Engineer: The target is the C-terminal domain of a glutathione S-transferase from Duganella sp. CF517: MVPVLELDDGTFISECVAITEYLDNLDGNPILTGSTPREKAVIHMMQKRADDQLIDAIGNWFHHATPGLGPVLEAYKSPEWAHRKEWGERQFAKFQRGLDYFNGVLGTQPYIAGERFSMADITAYGALLHAAAAGVGIPDELTALASWHARISERPSVKQRSGQH

The starting design is a 69-residue minibinder: MKLRLHFDDPADPDVSYTVDIDLDNPHAREAAALFAALDPTGLLPAELERHRAANPDPDAPIRVIRIRR

Predicted structure:
């Protein structure tokens, strides 16, 4: 399964949030997952909302309403596709409502889960990377979201992902 | 401390990726979390290839290795 983290005792960890919690807490100085019970709770809550409303929604639209990463044969011509395509189009509407929701959140705080960058921002940003790859940009009227996106794009971690320093 | 993540290419069963992460580097920690978040999108192989091509330094805090079986 992907991604998979193998620990020294042979344990395998998968799932983005589980891997991130492990990576972030090994040295006792978390930078992505919160320091207090309240911070951890809010970060997890907002990460889950971003996962549901953005990651899953854009992904479901992409795989069910478009040809996807490859026009895998005749998938869009089968009778089964006709119903999945309609459901996929409803997932795009869900994604759009998710963008509106997070634009509202970012109108009152600098990051998805509050005053600090967290794994909730990483989840939302990943969804926007997927959307951009599929030709879907941030609507012009969502100015808080667009401003946040520009700020995240300038982080060294994001630039180093593409080889920029 | 170094950590290793594994990613399979969903489009090519003979290709996989290993990502070696220096956890002492906070930018590498953030980047690793982003790679893990991109996995369900299907874009991860392309992003890993872009990173691998742009970062040839074998001692970089994130090292992406492509494996073909």
């Amino acid at each position: 399964m992907v991604p998979v983290l193998e620990l020294d005792d042979g344990t395998f960890i998968s799932e983005c949030v589980a891997i991130t919690e492990y990576l972030d807490n090994l040295d006792g100085n978390p930078i992505l997952t919160g320091s207090t019970p309240r911070e951890k709770a809010v970060i997890h809550m907002m990460q889950k909302r971003a996962d549901d409303q953005l990651i899953d929604a854009i992904g479901n639209w992409f795989h069910h309403a478009t040809p996807g990463l490859g026009p895998v044969l005749e998938a869009y011509k089968s009778p089964e596709w006709a119903h999945r395509k309609e459901w996929g189009e409803r997932q795009f509407a869900k994604f759009q409502r998710g963008l509106d929701y997070f634009n509202g959140v970012l109108g009152t705080q600098p990051y998805i889960a509050g005053e600090r960058f967290s794994m909730a921002d990483i989840t939302a940003y990943g969804a926007l990377l997927h959307a951009a790859a599929a030709g879907v940009g941030i609507p012009d009227e969502l100015t808080a979201l667009a401003s946040w996106h520009a700020r995240i794009s300038e982080r060294p971690s994001v630039k180093q992902r593409s080889g920029q320093h | 401390m170094k950590l290793r993540l594994h990613f399979d290419d969903p489009a090519d069963p003979d290709v996989s990726y290993t990502v070696d992460i220096d956890l002492d580097n906070p930018h590498a920690r953030e980047a690793a979390a982003l790679f893990a978040a991109l996995d369900p999108t299907g874009l991860l192989p392309a992003e890993l290839e872009r990173h691998r091509a742009a970062n040839p330094d074998p001692d970089a805090p994130i090292r992406v290795i492509r494996i073909r079986r």

Where does it sit?

Analyst: The binder's first strand runs along target Pro3, Val4 and Leu5. Its first helix covers a largely nonpolar surface around target Ile122 and Leu129, with salt bridges to target Asp24, Asp27 and Arg155, and its second helix reaches target Arg161. These structures, and every effect on binding, are computed predictions rather than measurements.

Engineer: What does Ala37Pro in the binder do?

Analyst: It is expected to hurt, so the start remains the running best. In the first helix, Ala37 only grazes target Cys16, Ile55 and Ile122. Proline settles against Ile122, but binder Leu3 and Leu23 lose target Leu23, and binder Leu34 loses target Leu129. Those losses may outweigh new hydrogen bonds along the strand.

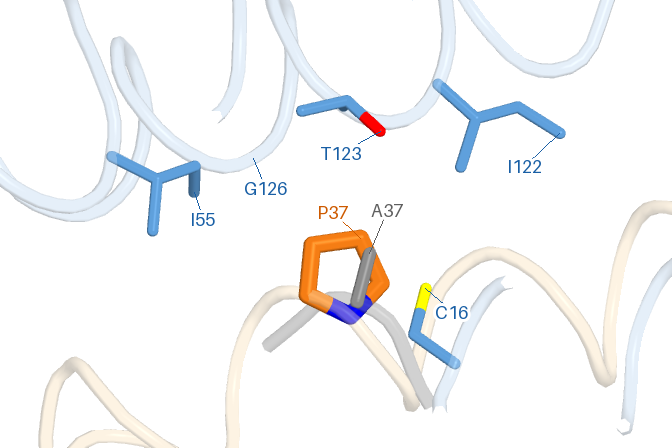
Ala37Pro is shown with the old side chain gray, the new one orange, and target residues, including Cys16, Ile55 and Ile122, blue. Dashes in these pictures mark polar contacts in a single prediction; only those that persist from model to model count as bonds in the text.

Engineer: And Phe7Arg, Ala33Leu and Leu43Tyr together?

Analyst: A large predicted loss. Originally, Phe7 touches target Pro3, Ala33 fits against target Thr20 and Ile122, and Leu43 meets target His130 and Ala133. The new design cannot be placed reliably, so crowding or an unwelcome charge is only a guess.

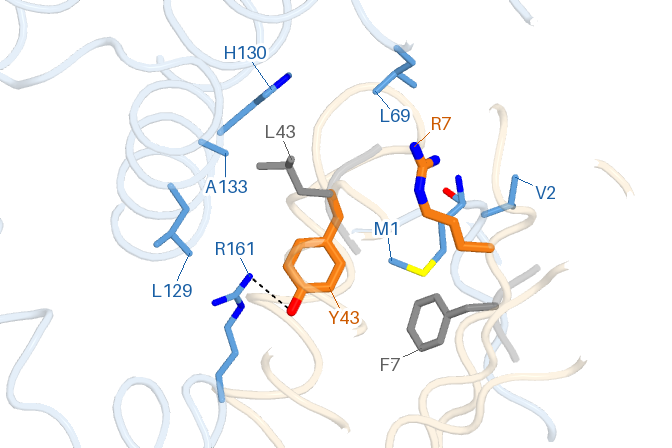
Leu43Tyr and Phe7Arg are shown with target Val2, Leu129, His130 and Ala133.

Engineer: What about Leu34Glu with Asp39Tyr?

Analyst: The predicted effect is neutral. Leu34 lies against target Ile122, Leu129 and Arg161. Glutamate gives up Leu129 but keeps Ile122, hydrogen-bonds to target Ser157 and forms a salt bridge with Arg161, perhaps a fair trade. Tyr39 touches target Val2 and Pro3, as aspartate does. Neither change is kept.

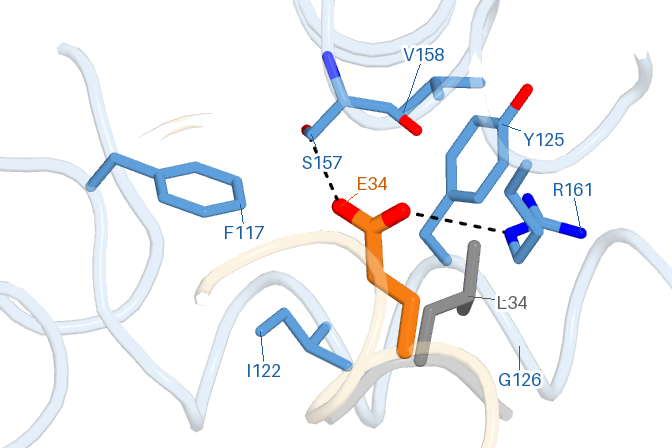
Leu34Glu is shown among target Ile122, Ser157 and Arg161.

Engineer: Does Leu3Ile matter?

Analyst: The modelled interaction stays about the same, and leucine stays. Both side chains reach from the first strand to target Leu5 and Leu23, a greasy patch that seems to accept either shape.

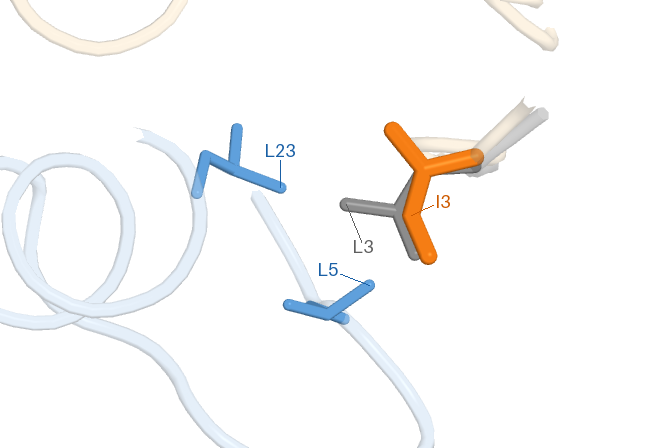
Leu3Ile is shown beside target Leu5 and Leu23.

Engineer: How do Phe7His, Leu23Tyr and Leu34Ser fare?

Analyst: The modelled interaction gets much weaker. His7 retains target Pro3, while Tyr23 keeps target Leu23, bonds to its backbone and adds target Leu26. Ser34, however, hardly reaches target Ile122 and Arg161 and loses Leu129. A small polar residue may leave this site underfilled, though the design does not isolate that change.

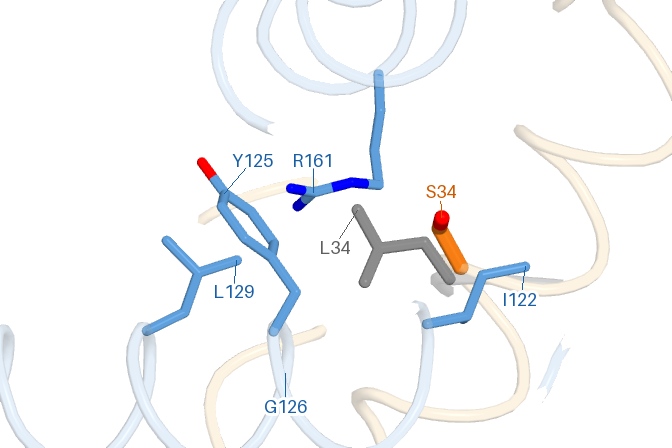
Leu34Ser is shown with target Ile122, Leu129 and Arg161.

Engineer: What happens with Asp39Gln?

Analyst: It is expected to help, and this design becomes the running best. At the end of the first helix, both residues touch target Val2 and Pro3, so the contacts don't explain the gain. A neutral amide may suit those nonpolar neighbours, but removing the charge with tyrosine, alongside Leu34Glu, brings no net benefit.

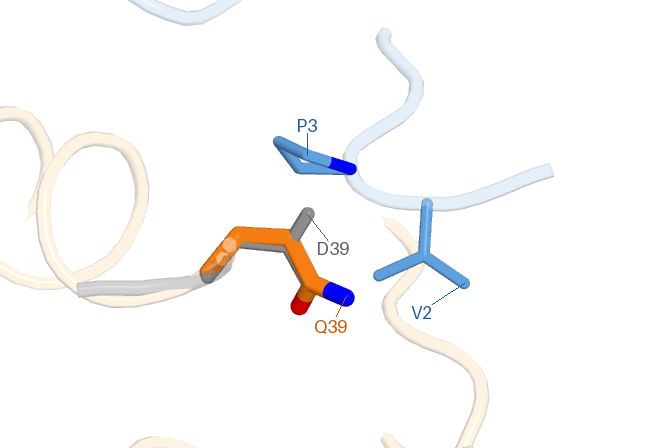
Asp39Gln is shown next to target Val2 and Pro3.

Engineer: And His51Gln on that background?

Analyst: The predicted effect is negative, so histidine stays. Either residue rests on target Arg161 from the second helix. Elsewhere, binder Leu3 loses target Leu23 and Leu26, suggesting a shift in seating, but there is no clear local explanation.

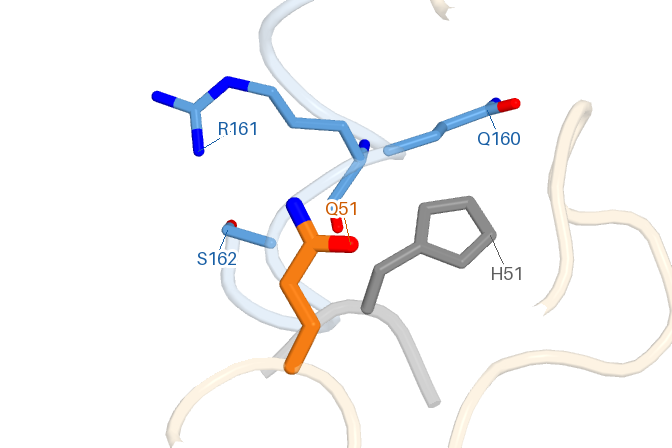
His51Gln is shown with target Gln160, Arg161 and Ser162.

Engineer: What comes of His27Asp plus Ala36Thr?

Analyst: No appreciable predicted change, and neither is adopted. Both sit in the first helix. Asp27 keeps histidine's contact with target Pro156, while Thr36 keeps target Cys16 and adds Pro3. Touching more of the target need not improve a prediction.

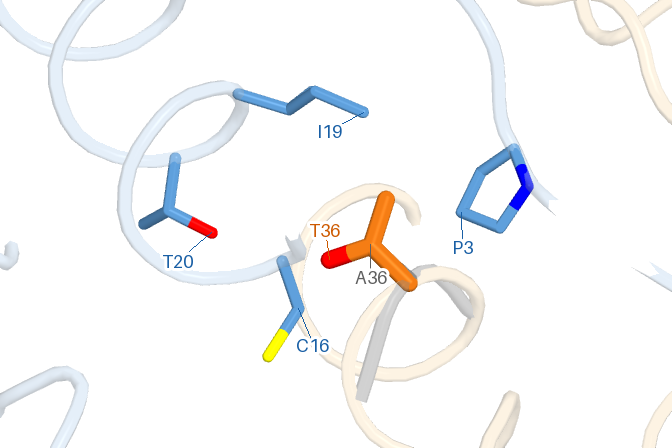
Ala36Thr is shown near target Pro3, Cys16, Ile19 and Thr20.

Engineer: How about Asn25Tyr, Ala37Pro and His51Gln?

Analyst: That combination is expected to hurt badly. In the loop, Tyr25 reaches target Gln160, where asparagine has no stable partner. Pro37 meets target Ile122 and His130, and Gln51 bonds to the backbone of target Arg161. These added contacts don't explain the result, but the latter two changes each give a predicted loss alone, and their costs may combine.

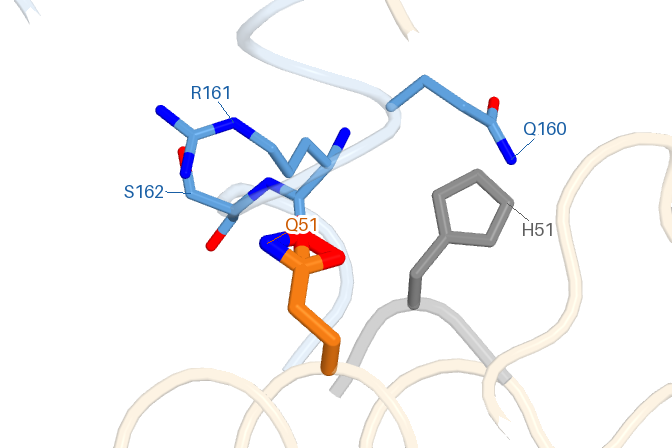
His51Gln is shown alongside target Gln160, Arg161 and Ser162.

Engineer: And Asn25Tyr with Ala31Ile?

Analyst: The modelled interaction gets stronger, and both join Gln39 in the running best. Tyr25 hydrogen-bonds to target Gln160. In the first helix, Ala31 touches only target Ser157, whereas isoleucine also spans Gln160 and Arg161. Both larger side chains plausibly fill space along this target helix, but their contributions cannot be separated. The binder's first strand also gains hydrogen bonds to target Glu6.

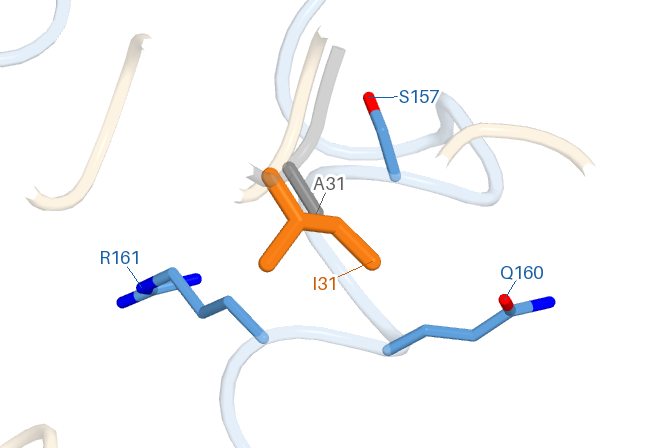
Ala31Ile is shown against target Ser157, Gln160 and Arg161.

Engineer: What does Ala36Thr do alone?

Analyst: It is expected to make little difference and is not retained. Threonine adds target Ile19 to alanine's contacts with target Pro3 and Cys16, while binder Ala33 loses target Thr20. The two effects may cancel.

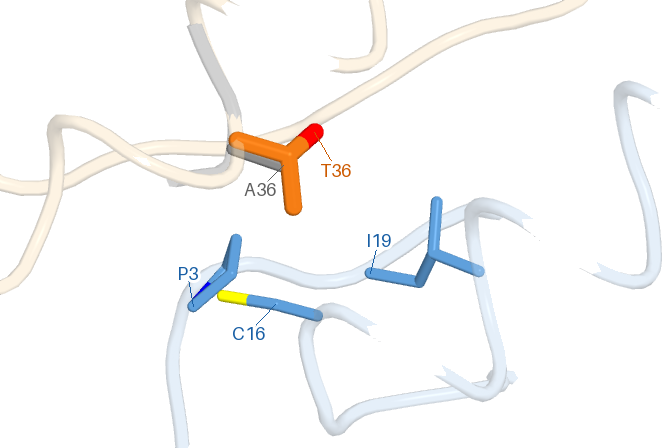
Ala36Thr is shown with target Pro3, Cys16 and Ile19.

Engineer: Suppose Ala36Thr comes with Leu44Gly?

Analyst: That is a predicted loss. Thr36 makes the same contacts as when it is neutral alone, which points to Gly44. Neither leucine nor glycine holds a steady target contact here, but glycine favors flexibility and may loosen the second helix. Consistent with that, neighbouring binder Leu43 loses target His130.

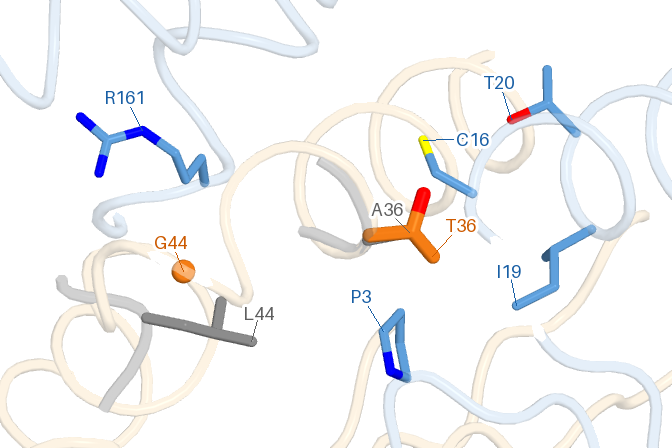
Ala36Thr and Leu44Gly are shown with target Pro3, Cys16, Ile19 and Arg161.

Engineer: And Ala36Thr, Leu44Gly and His51Gln together?

Analyst: The predicted effect is strongly negative. Thr36 again adds target Ile19, and Gly44 just brushes target Arg161. In the running best, His51 hydrogen-bonds to the backbone of target Gln160 and Arg161, while glutamine bonds further along, at Ser162 and Gly163. Only His51Gln separates this design from the previous one, suggesting that histidine seats the second helix better.

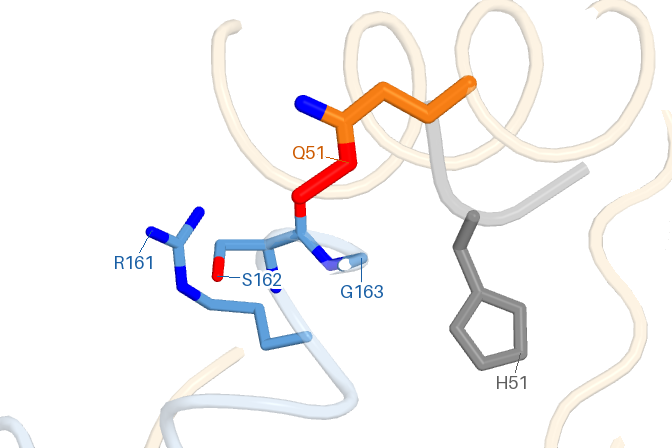
His51Gln is shown near target Arg161, Ser162 and Gly163, with the old binder laid onto the new pose.

Engineer: What of Arg4Glu, Asp8Leu and Glu47Gln?

Analyst: The modelled interaction gets weaker. Glu4 preserves the strand's backbone pairing with target Glu6 but brings like charges together. Leu8 loses aspartate's contact with target Val2, and Gln47 replaces a salt bridge to target Arg161 with a hydrogen bond. Any of these could contribute.

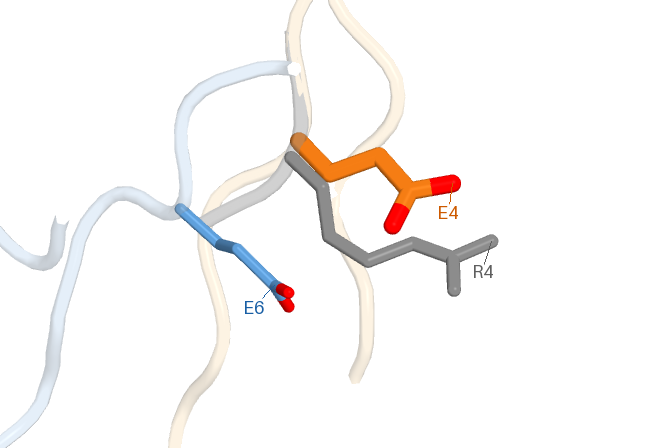
Arg4Glu is shown beside target Glu6.

Engineer: How does a design with Leu3Ile, Pro10Gly and Ala36Thr compare?

Analyst: It is predicted to be about level, so the running best stands. Ile3 keeps target Leu5 and adds Leu23, Gly10 gives up the loop's contact with target Leu69, and Thr36 stays on target Pro3 and Cys16. The Leu69 contact appears dispensable, at least in this combination.

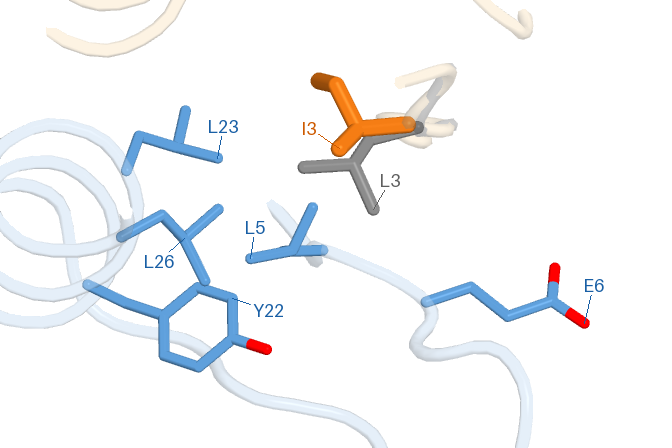
Leu3Ile is shown among target Leu5, Tyr22, Leu23 and Leu26.

Engineer: What about Arg29Leu, Leu38Ile and Leu43Pro?

Analyst: They give a large predicted loss. Leu29 still lies against the target, but cannot reproduce arginine's salt bridges to target Asp24 and Asp27 or its hydrogen bonds to the target backbone. Pro43 loses target Leu129 and His130, retaining only Ala133. Ile38 keeps leucine's contacts and adds target Arg161. Positions 29 and 43 are the likelier causes, though neither is isolated.

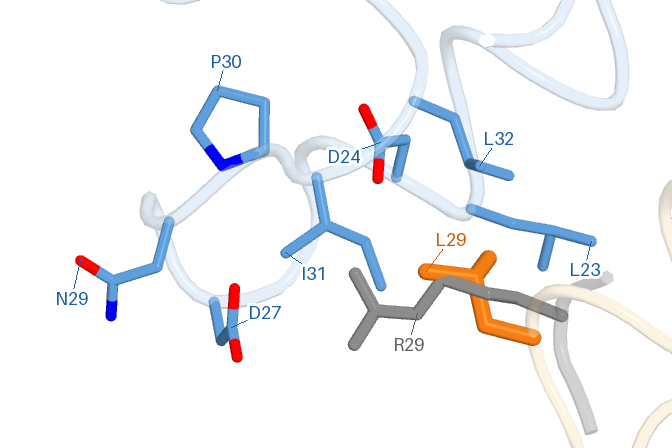
Arg29Leu is shown with target Asp24, Asp27, Asn29 and Ile31.

Engineer: And Ile21Leu, Ala36Thr and Ala37Pro?

Analyst: The predicted effect is positive, and all three enter the running best. On the second strand, Leu21 skims target Leu23, where isoleucine has no lasting contact. Thr36 keeps target Pro3 and Cys16, and Pro37, like alanine, only grazes target Cys16, Ile55 and Ile122. These contacts explain little. Since Ala36Thr alone is neutral and Ala37Pro is expected to hurt the start, the gain may depend on Leu21, the combination or the altered background.

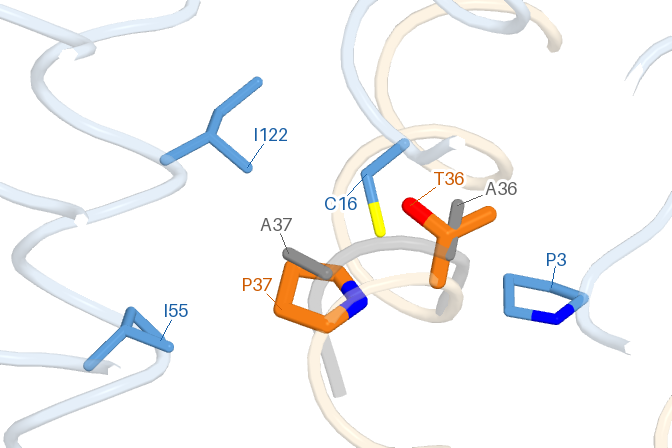
Ala36Thr and Ala37Pro are shown with target Pro3, Cys16, Ile55 and Ile122.

Engineer: Which design is best overall?

Analyst: That one, with a large predicted gain over the start. It carries Ile21Leu, Asn25Tyr, Ala31Ile, Ala36Thr, Ala37Pro and Asp39Gln: MKLRLHFDDPADPDVSYTVDLDLDYPHAREIAALFTPLQPTGLLPAELERHRAANPDPDAPIRVIRIRR

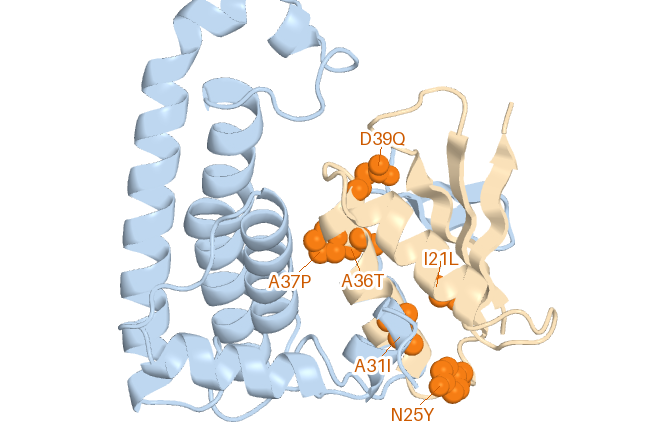
The whole final complex is shown with the target pale blue, the binder pale orange, and side chains that differ from the start as orange spheres.

Engineer: So what does this target want from a binder?

Analyst: The predictions favor a strand paired with target Val4 and Glu6, with nonpolar side chains at binder positions 3, 5 and 7. Beside it, binder Leu34, Leu38 and Leu43 cover the surface around target Ile122 and Leu129. Position 34 seems to need reach, since glutamate is tolerated in one combination. Complementary charges surround this patch: binder Arg29 meets target Asp24 and Asp27, binder Glu30 meets target Arg155, and binder Glu47 meets target Arg161.

Single changes support binder Gln39 and His51. Binder Tyr25 and Ile31, both reaching target Gln160, are favored as a pair, and binder Leu21, Thr36 and Pro37 only as a group. The predictions disfavor glutamine at binder position 51 and glycine at 44. Less certainly, because those changes come in combinations, they argue against a small polar residue at 34, proline at 43, an acid facing target Glu6, and removing the salt bridges at 29 and 47.